Target, a bacterial PIN domain-containing protein: MALQEEMTEKIFFDTSAIYTYINRKDPDHRRIKNIVAPFRGKFVITNYIFDEIITLVSARLGHETALYVGSILRNSPQIENIWVTQNDEAEAWKLFVERKDKEYSFTDCTSFVVMRRIGIKKSLALDGHFRQEGFEG

Starting nanobody, numbered sequentially along the chain: QVQLVQSGGGLVQAGGSLRLSCAASVRNFSKYPFGWYRQAPGKQRELVADIDTSGNTYYADSGKGRFTISRDNAKNTVYLQMNRLKPEDTAVYYCHAERFGGLLSNAWGQGTQVTVSS

Predicted complex (target, then binder):
Amino acid sequence: MALQEEMTEKIFFDTSAIYTYINRKDPDHRRIKNIVAPFRGKFVITNYIFDEIITLVSARLGHETALYVGSILRNSPQIENIWVTQNDEAEAWKLFVERKDKEYSFTDCTSFVVMRRIGIKKSLALDGHFRQEGFEG
Amino acid sequence: QVQLVQSGGGLVQAGGSLRLSCAASVRNFSKYPFGWYRQAPGKQRELVADIDTSGNTYYADSGKGRFTISRDNAKNTVYLQMNRLKPEDTAVYYCHAERFGGLLSNAWGQGTQVTVSS
């Protein structure tokens, strides 16, 4: 079991990258698709990322598309859903307070805390926040 | 379930042509975008071309002007016409069905070897 997890590559899948993958008109769509489609490891999201992406898709692309995206994210064997715990939220709040000069959302802070807790270094995101916080991507 | 069976490919001289086919065993074929990817030895699988449900196409720079992706919804088949082939095009080619926006689809064809000799 431990060897299986060590051999399985995991990448944190940020809201920005999920949306870019869904939106065929985005100038970065094929760049993101070229990473996502052939990837054989696990994409990791949190319940905060799920909330953010479903809310965004519902607002921008409609309820039917949001239902479809949600079904994929909840049921795909290639998606690992990680719950943000009360302790994670407390640590994320400390980070949010400490990074006064950053433009991180609270969701970003929960993502960073979860990534550190579970040992994921790689992220797929369109902005520089993950890189600013020292993650790969 | 989505099953993709590929055909075509083989050995061809540089400058030659090949047509790859990808027959899809799906309901509502017309609702799927499709893509062709390739993987050369020691390299990562890369997008070559894709086609959406309306027939709009995209080509990676490596094949632009030489490759044509098309679909026949009546035959549930996607094609990649490859002209003026170069040794650099040698790879295993895979078709991919992008189910409902394409997020994390596991529907890949079995792969078709294309070998271009000089």
């Amino acid at each position: 079991m431990a060897l299986q997890e060590e051999m399985t590559e995991k990448i944190f899948f940020d809201t920005s990258a999920i949306y870019t993958y869904i939106n065929r008109k985005d100038p970065d769509h094929r760049r993101i698709k070229n990473i996502v489609a052939p990837f054989r490891g696990k994409f990791v999201i949190t319940n905060y990322i799920f909330d953010e992406i479903i809310t965004l898709v519902s607002a921008r692309l409609g309820h039917e598309t949001a239902l479809y995206v949600g079904s994929i994210l909840r049921n795909s064997p290639q998606i690992e859903n990680i719950w943000v715990t009360q302790n994670d939220e407390a640590e994320a709040w400390k980070l949010f307070v400490e990074r006064k000069d950053k433009e991180y959302s609270f969701t970003d802070c929960t993502s960073f805390v979860v990534m550190r807790r579970i040992g994921i270094k790689k992220s797929l995101a369109l902005d520089g926040h993950f890189r600013q916080e020292g993650f790969e991507g | 379930q989505v099953q993709l069976v590929q055909s075509g490919g083989g050995l061809v001289q540089a400058g030659g042509s090949l047509r790859l086919s990808c027959a899809a065993s799906v309901r509502n074929f017309s609702k799927y975008p499709f893509g062709w990817y390739r993987q050369a030895p020691g390299k990562q699988r890369e997008l070559v071309a894709d086609i959406d449900t309306s027939g709009n196409t995209y080509y990676a720079d490596s094949g632009k002007g030489r490759f044509t992706i098309s679909r026949d919804n009546a035959k549930n088949t996607v094609y990649l016409q490859m002209n003026r082939l170069k040794p650099e095009d040698t790879a295993v080619y895979y078709c991919h069905a992008e189910r409902f926006g394409g997020l994390l689809s596991n529907a890949w064809g079995q792969g078709t070897q294309v070998t271009v000799s000089s």

All structures and outcomes here came from a structure prediction model, and real binding may differ.

## Round 1: D50N, Y58F, L103M

In the starting design, the first incumbent, CDR2 residue D50 formed salt bridges with target R24, R30 and K33, while Y58 lay against target R30. In CDR3, L103 packed on target F13, Y21 and I72. The edits were D50N, Y58F and L103M.

Predicted affinity showed a steep decline from the incumbent, and the model could not place the variant reliably. Removing a negative charge from among three positive side chains was a plausible cause, though the edits were not separated.

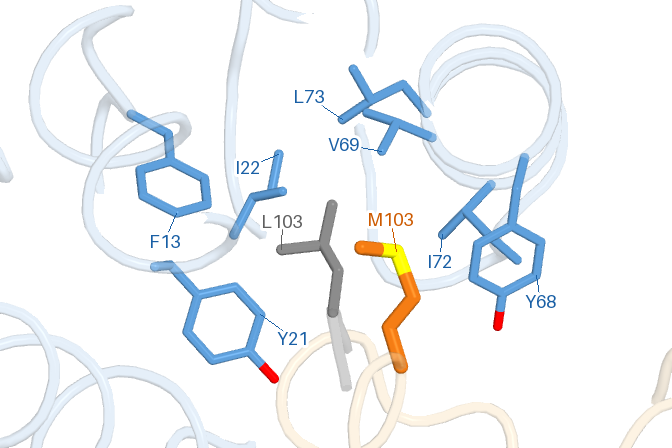
L103M near target F13, Y21 and I72, with the old side chain gray, the new one orange and target residues blue. The close-ups each come from a single predicted structure, whose polar contacts are dashed; the discussion ignores those that don't recur across predictions.

## Round 2: D50W, D52G, F100V

D50W replaced the binder's salt-bridging aspartate, D52G removed a CDR2 side chain resting on target R24, and F100V shortened a CDR3 residue touching target Y68.

With these edits, predicted affinity fell sharply. No dependable pose emerged. Two acids had left a basic patch, and tryptophan may also have crowded it.

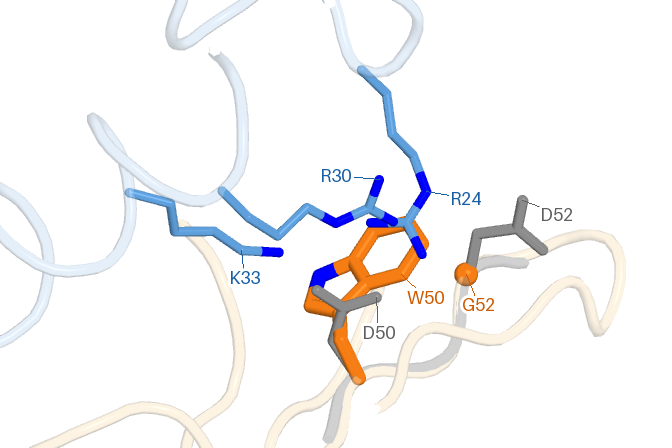
D50W and D52G, laid onto the earlier pose, near target R24, R30 and K33.

## Round 3: I51H, F100L, L104I

Binder I51 grazed target R24, F100 packed on target Y68, and L104 brushed target S76. The edits were I51H, F100L and L104I.

The variant was predicted to bind less favorably than the incumbent. Binder H51 had no lasting contact, L100 packed on target Y68 and hydrogen-bonded to it through the backbone, and I104 reached target I72 and S76. Binder E98, however, stopped packing on target K33. These mixed changes did not clearly explain the decline.

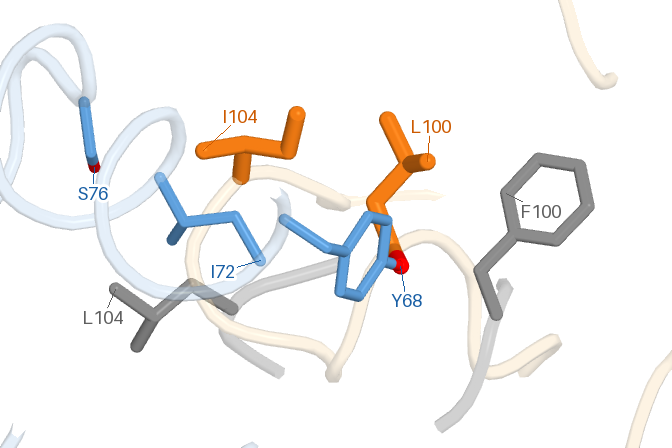
L104I and F100L near target Y68, I72 and S76, with the old binder laid onto the new pose.

## Round 4: D50E, G101T, L103I

D50E lengthened the binder's salt-bridging acid. G101T added a side chain to a CDR3 glycine that skimmed target Y21, and L103I moved the branch point of the leucine on target F13, Y21 and I72.

The prediction was a large drop from the incumbent, with no trustworthy pose. Since the charge was preserved, aspartate's shorter reach may have mattered, or the two β-branched residues may have strained CDR3.

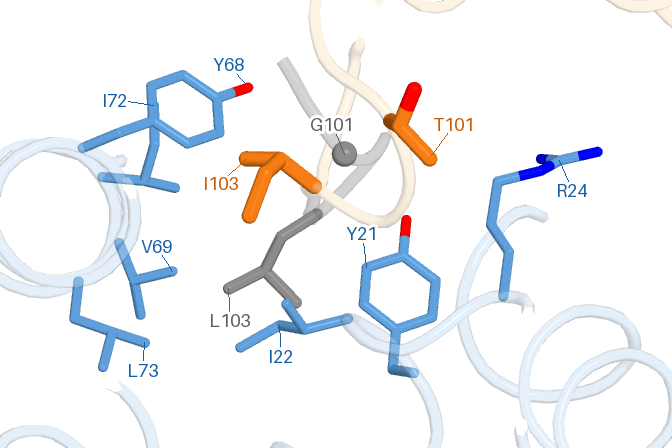
L103I and G101T near target Y21, I22, Y68 and I72.

## Round 5: G101Y, L103I

G101Y put an aromatic ring on the binder glycine beside target Y21, and L103I again altered the leucine touching target F13, Y21 and I72.

Predicted affinity held about steady, so the incumbent stayed. Binder Y101 found no consistent partner, while I103 kept target Y21 and I72 but lost F13. Isoleucine was tolerable here, which shifted suspicion for round 4 toward D50E or G101T.

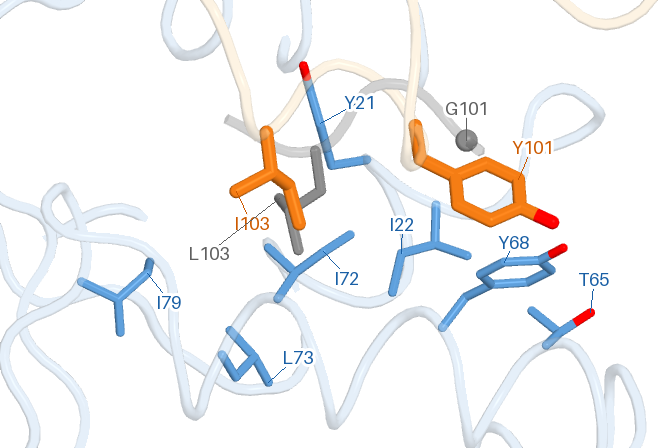
L103I and G101Y near target Y21, T65, Y68 and I72.

## Round 6: Y58W, L104V, S105D

Binder Y58 lay against target R30, L104 only brushed target S76, and CDR3 residue S105 had no regular contact. The edits were Y58W, L104V and S105D.

The variant was predicted to bind more favorably and became the incumbent, carrying all three edits forward. Binder W58 still packed on target R30, while neither V104 nor D105 touched the target steadily. A broader ring may have offered arginine better stacking and cation–π contact, but its contribution was not isolated.

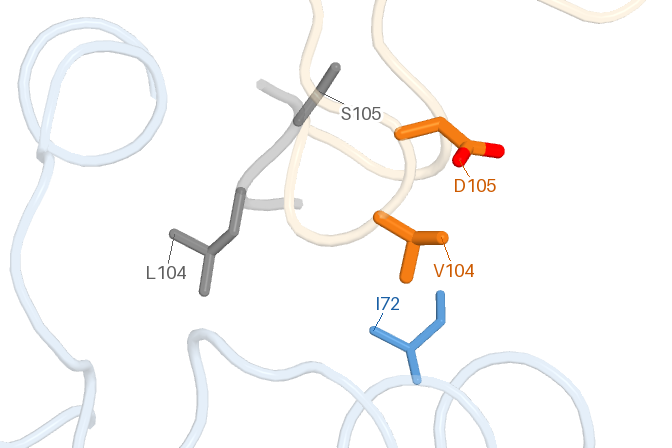
L104V and S105D near target I72, with the old binder laid onto the new pose.

## Round 7: G101Y, L103F

In the new incumbent, G101 still skimmed target Y21, and L103 packed on target F13, Y21, F43 and I72. The edits were G101Y and L103F.

Computed affinity showed no real departure from the incumbent, which was retained. Binder Y101 now lay on target I22, T65 and V69, and F103 exchanged target F43 for V36. This largely hydrophobic surface apparently accommodated the rings without rewarding them.

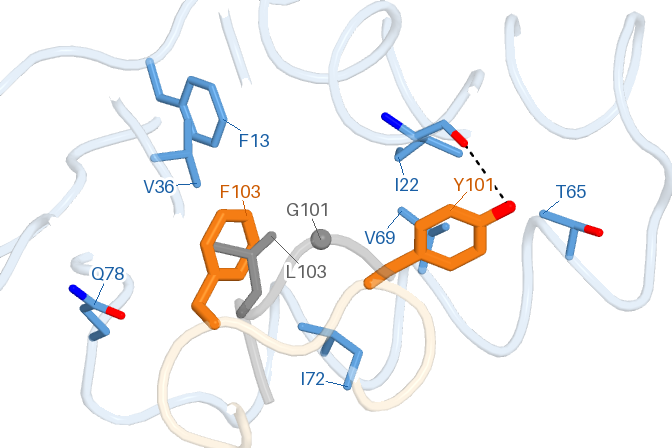
L103F and G101Y near target F13, I22, V36, T65, V69 and I72.

## Round 8: D50N, E98D

D50N neutralized the binder acid facing target R24, R30 and K33. E98D shortened a CDR3 acid that both packed on target K33 and formed a salt bridge with it.

With the pair introduced, expected affinity fell heavily, and the pose became uncertain. Both of the binder's salt-bridge partners for target K33 had changed, one losing charge and the other reach, which probably undermined that anchor.

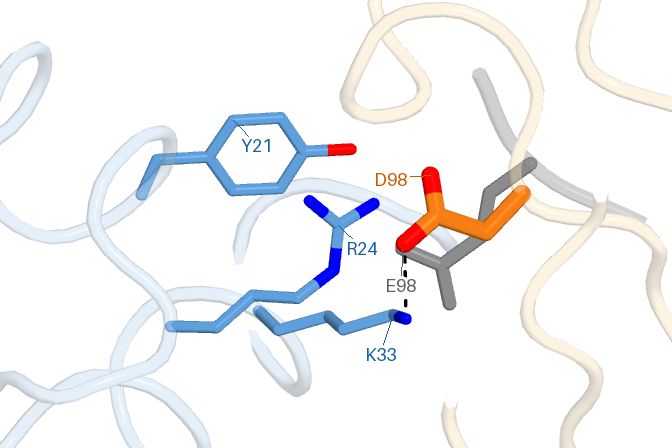
E98D near target Y21, R24 and K33.

## Round 9: P33A, W58E

P33A changed a CDR1 proline at the edge of target R24, and W58E put an acid in place of the binder's ring on target R30.

This variant was expected to bind far less favorably than the incumbent. Binder A33 still only grazed target R24. Binder E58 formed a salt bridge with target R30, but E98 lost its packing on target K33. An exposed ion pair, competing with water, may have been a poor substitute for a broad aromatic face.

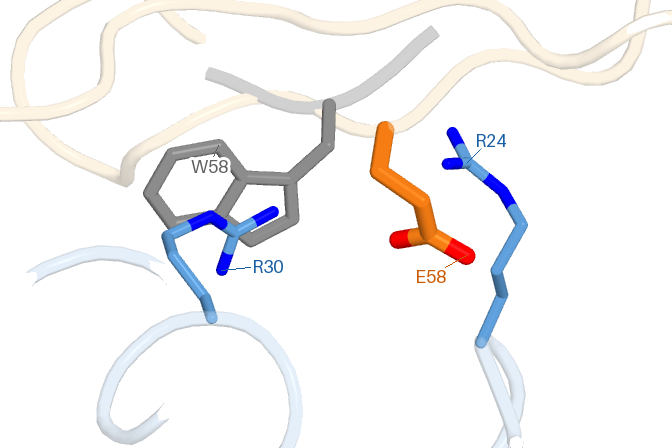
W58E near target R24 and R30.

## Round 10: K31D, P33I

Both edits lay in CDR1. K31D reversed the charge of a residue with no steady target contact, and P33I replaced the proline grazing target R24.

The prediction was an improvement, and the variant became the incumbent with both edits. Binder I33 packed on target R24, while D31 stayed clear. CDR3 contacts shifted too: E98 gained packing and a hydrogen bond with target Y21, and R99 settled on target Y68. In exchange, binder E98 lost its packing on target K33, and G102 its backbone hydrogen bond to target Y21. Isoleucine may have supported arginine's aliphatic stem, and aspartate may have suited the basic patch from a distance.

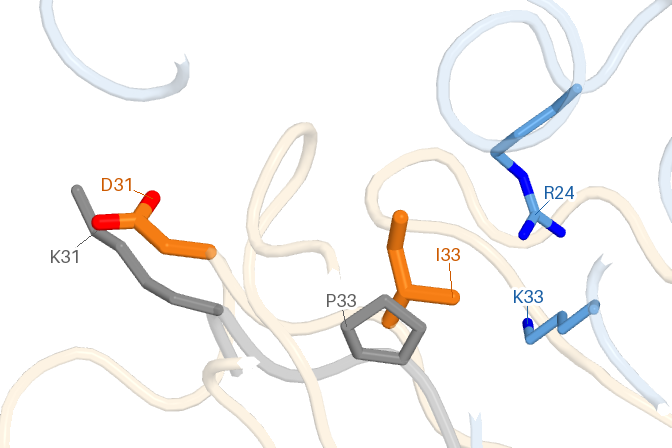
P33I and K31D near target R24 and K33.

## Round 11: D52A, F100Y, G102L

In this incumbent, D52 just reached target R24, F100 packed on target I22 and T65, and G102 skimmed target Y68 and I72. The edits were D52A, F100Y and G102L.

Modelled affinity fell. Binder A52 packed on target R24, Y100 moved to target Y68, and L102 lay on target Y21, I72 and L73. Despite further hydrophobic contacts nearby, the binder lost E98's salt bridge to target K33, R99's packing on target Y68 and L103's on target I18. The added bulk may have displaced a well-seated loop.

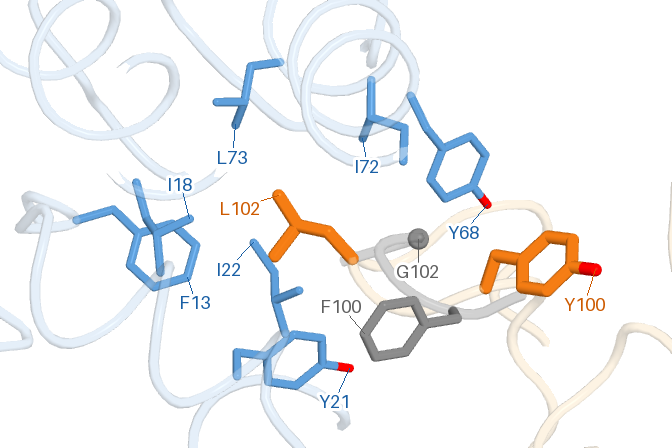
G102L and F100Y near target Y21, I22, Y68, I72 and L73.

## Round 12: G101Y, L103I

G101Y and L103I were tried again on the current incumbent. Here binder G101 grazed target I22, Y68, V69 and I72. Binder L103 packed on target F13, I18, Y21, I22, I72 and L73, with a backbone hydrogen bond to Y21.

The variant's predicted binding was less favorable than the incumbent's. Binder Y101 packed on target I22, T65 and Y68, but I103 kept only its packing on target Y21, I22 and I72. Binder R99 and D105 also lost their contacts with target Y68. The pair had been neutral in round 5, and probably cost more now because leucine was more deeply seated.

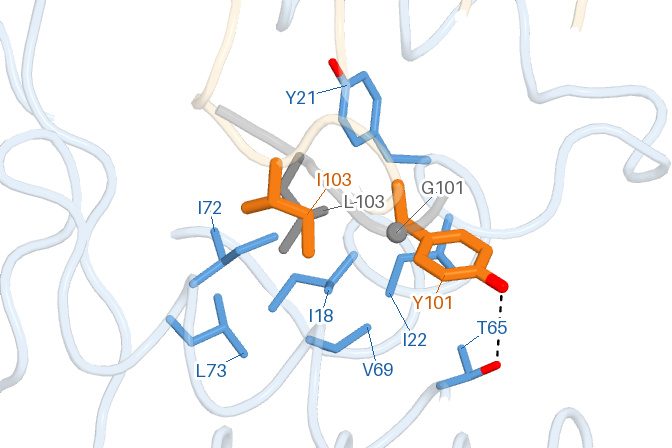
L103I and G101Y near target I18, Y21, I22, T65, I72 and L73.

## Round 13: W58D, R99M

W58D replaced the binder's ring on target R30, and R99M changed the CDR3 arginine lying on target Y68.

Computed affinity showed a large decline from the incumbent. Binder D58 formed a salt bridge with target R30, but D50 lost its own to that arginine, and M99 had no stable contact. Binder D52 gained a salt bridge with target R24, while I33 stopped packing there. As in round 9, an acid seemed unable to replace the ring, although R99M may have shared the cost.

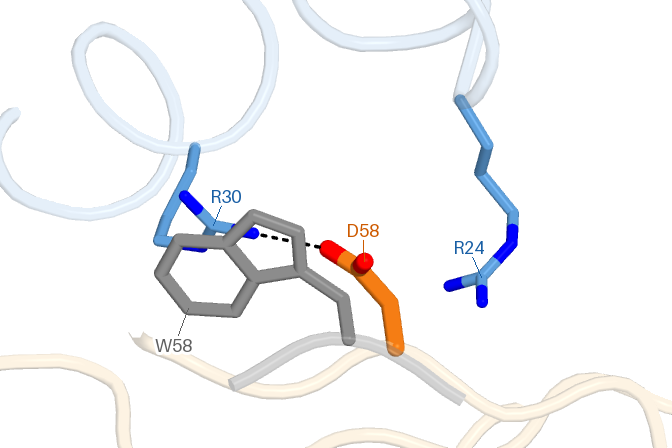
W58D near target R24 and R30.

## Round 14: S54K, G101Y, V104G

CDR2 residue S54 had no steady contact, binder G101 lightly touched target I22, Y68, V69 and I72, and binder V104 by now packed on target F43, Q78 and I79. The edits were S54K, G101Y and V104G.

With them, predicted affinity fell. Binder K54 found no partner, and Y101 packed on target I22, T65 and Y68, hydrogen-bonding to T65. Binder G104 merely brushed target S76, while E98 left target Y21 and R99 left target Y68. Losing valine's packing, and perhaps loosening the loop, seemed to outweigh the tyrosine's contacts.

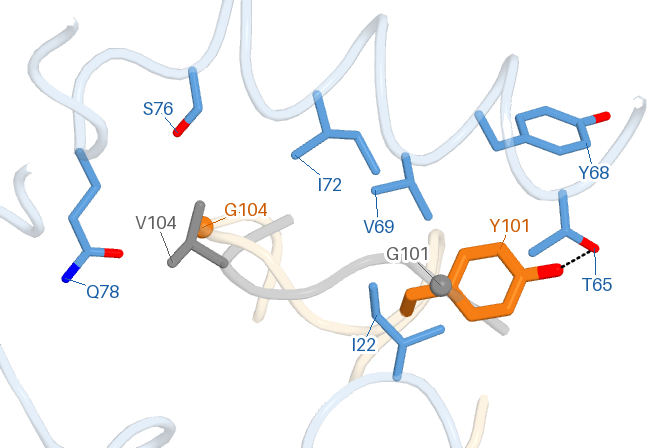
G101Y and V104G near target I22, T65, Y68, S76 and Q78.

## Round 15: D50A, G101E, G102D

D50A removed the binder acid bridging target R24, R30 and K33. G101E and G102D placed acids on the two binder glycines, both of which grazed target Y68 and I72.

The variant was predicted to bind far less favorably than the incumbent, and no reliable complex emerged. The edits took charge from a basic patch and added it beside a hydrophobic one, and either move could have been costly.

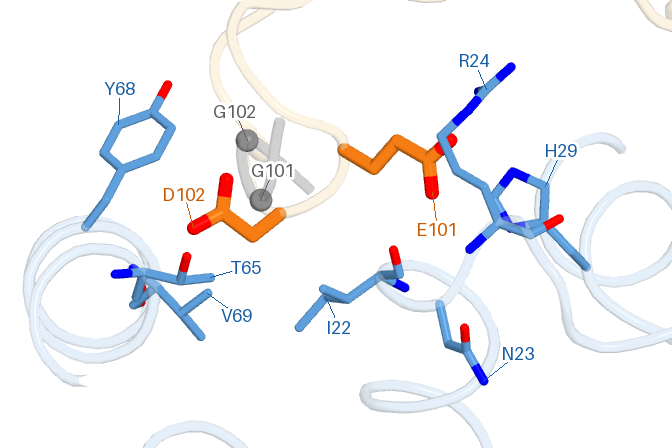
G101E and G102D, laid onto the earlier pose, near target I22, T65, Y68 and V69.

## Round 16: I33T, G101S, L103N

Binder I33 packed on target R24, G101 skimmed the surface around target Y68, and L103 sat among target F13, I18, Y21, I22, I72 and L73. The edits were I33T, G101S and L103N.

The prediction was a steep decline from the incumbent. Binder T33 only grazed target R24 and K33, S101 packed on target Y68, and N103 made no lasting contact. Binder E98 also lost its salt bridge to target K33. Asparagine resembles leucine in shape, but burying its amide among hydrophobic residues was probably unfavorable.

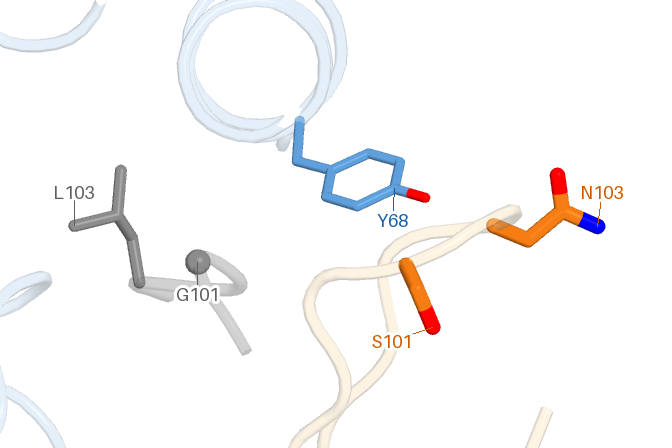
L103N and G101S near target Y68, with the old binder laid onto the new pose.

## The design and its target

The best design came from round 10 and carried K31D, P33I, Y58W, L104V and S105D. It was predicted to bind far more favorably than the start, with a confidently modelled interface.

Final nanobody: QVQLVQSGGGLVQAGGSLRLSCAASVRNFSDYIFGWYRQAPGKQRELVADIDTSGNTWYADSGKGRFTISRDNAKNTVYLQMNRLKPEDTAVYYCHAERFGGLVDNAWGQGTQVTVSS

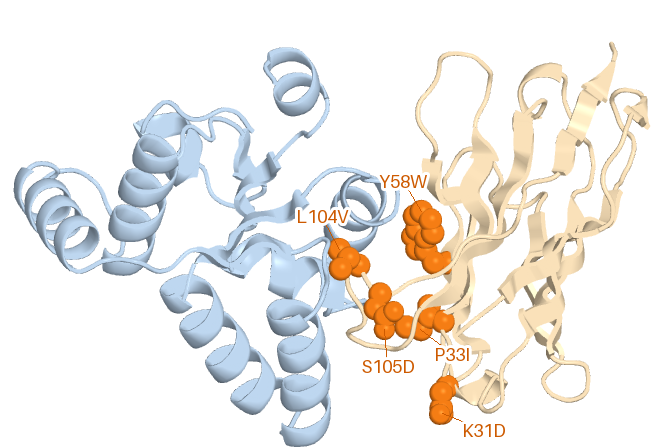
The whole final complex, with the target pale blue, the binder pale orange and side chains that differ from the start as orange spheres.

The predictions favored a binder matched to two surfaces, though edits always came in groups, so individual roles remained inferences. At the basic patch of target R24, R30 and K33, they favored aspartate at binder position 50, since every variant replacing it lost a dependable pose. Around it, binder E98 paired with target K33, hydrophobic I33 lay on target R24, and aromatic W58 covered target R30.

At the hydrophobic patch around target F13, Y21 and I72, they favored leucine at binder position 103, with V104 reaching target F43 and I79. Binder F100 covered target I22 and T65, while R99 and D105 held target Y68. Between the patches, the unedited framework residues Y37, R45, L47 and W108 contacted the target's stretch from R30 to P38.

The predictions argued against acids at binder position 58 and a polar residue at 103, and gave no reason to replace the glycines at 101 and 102. They favored preserving these anchors over adding contacts that disturbed them.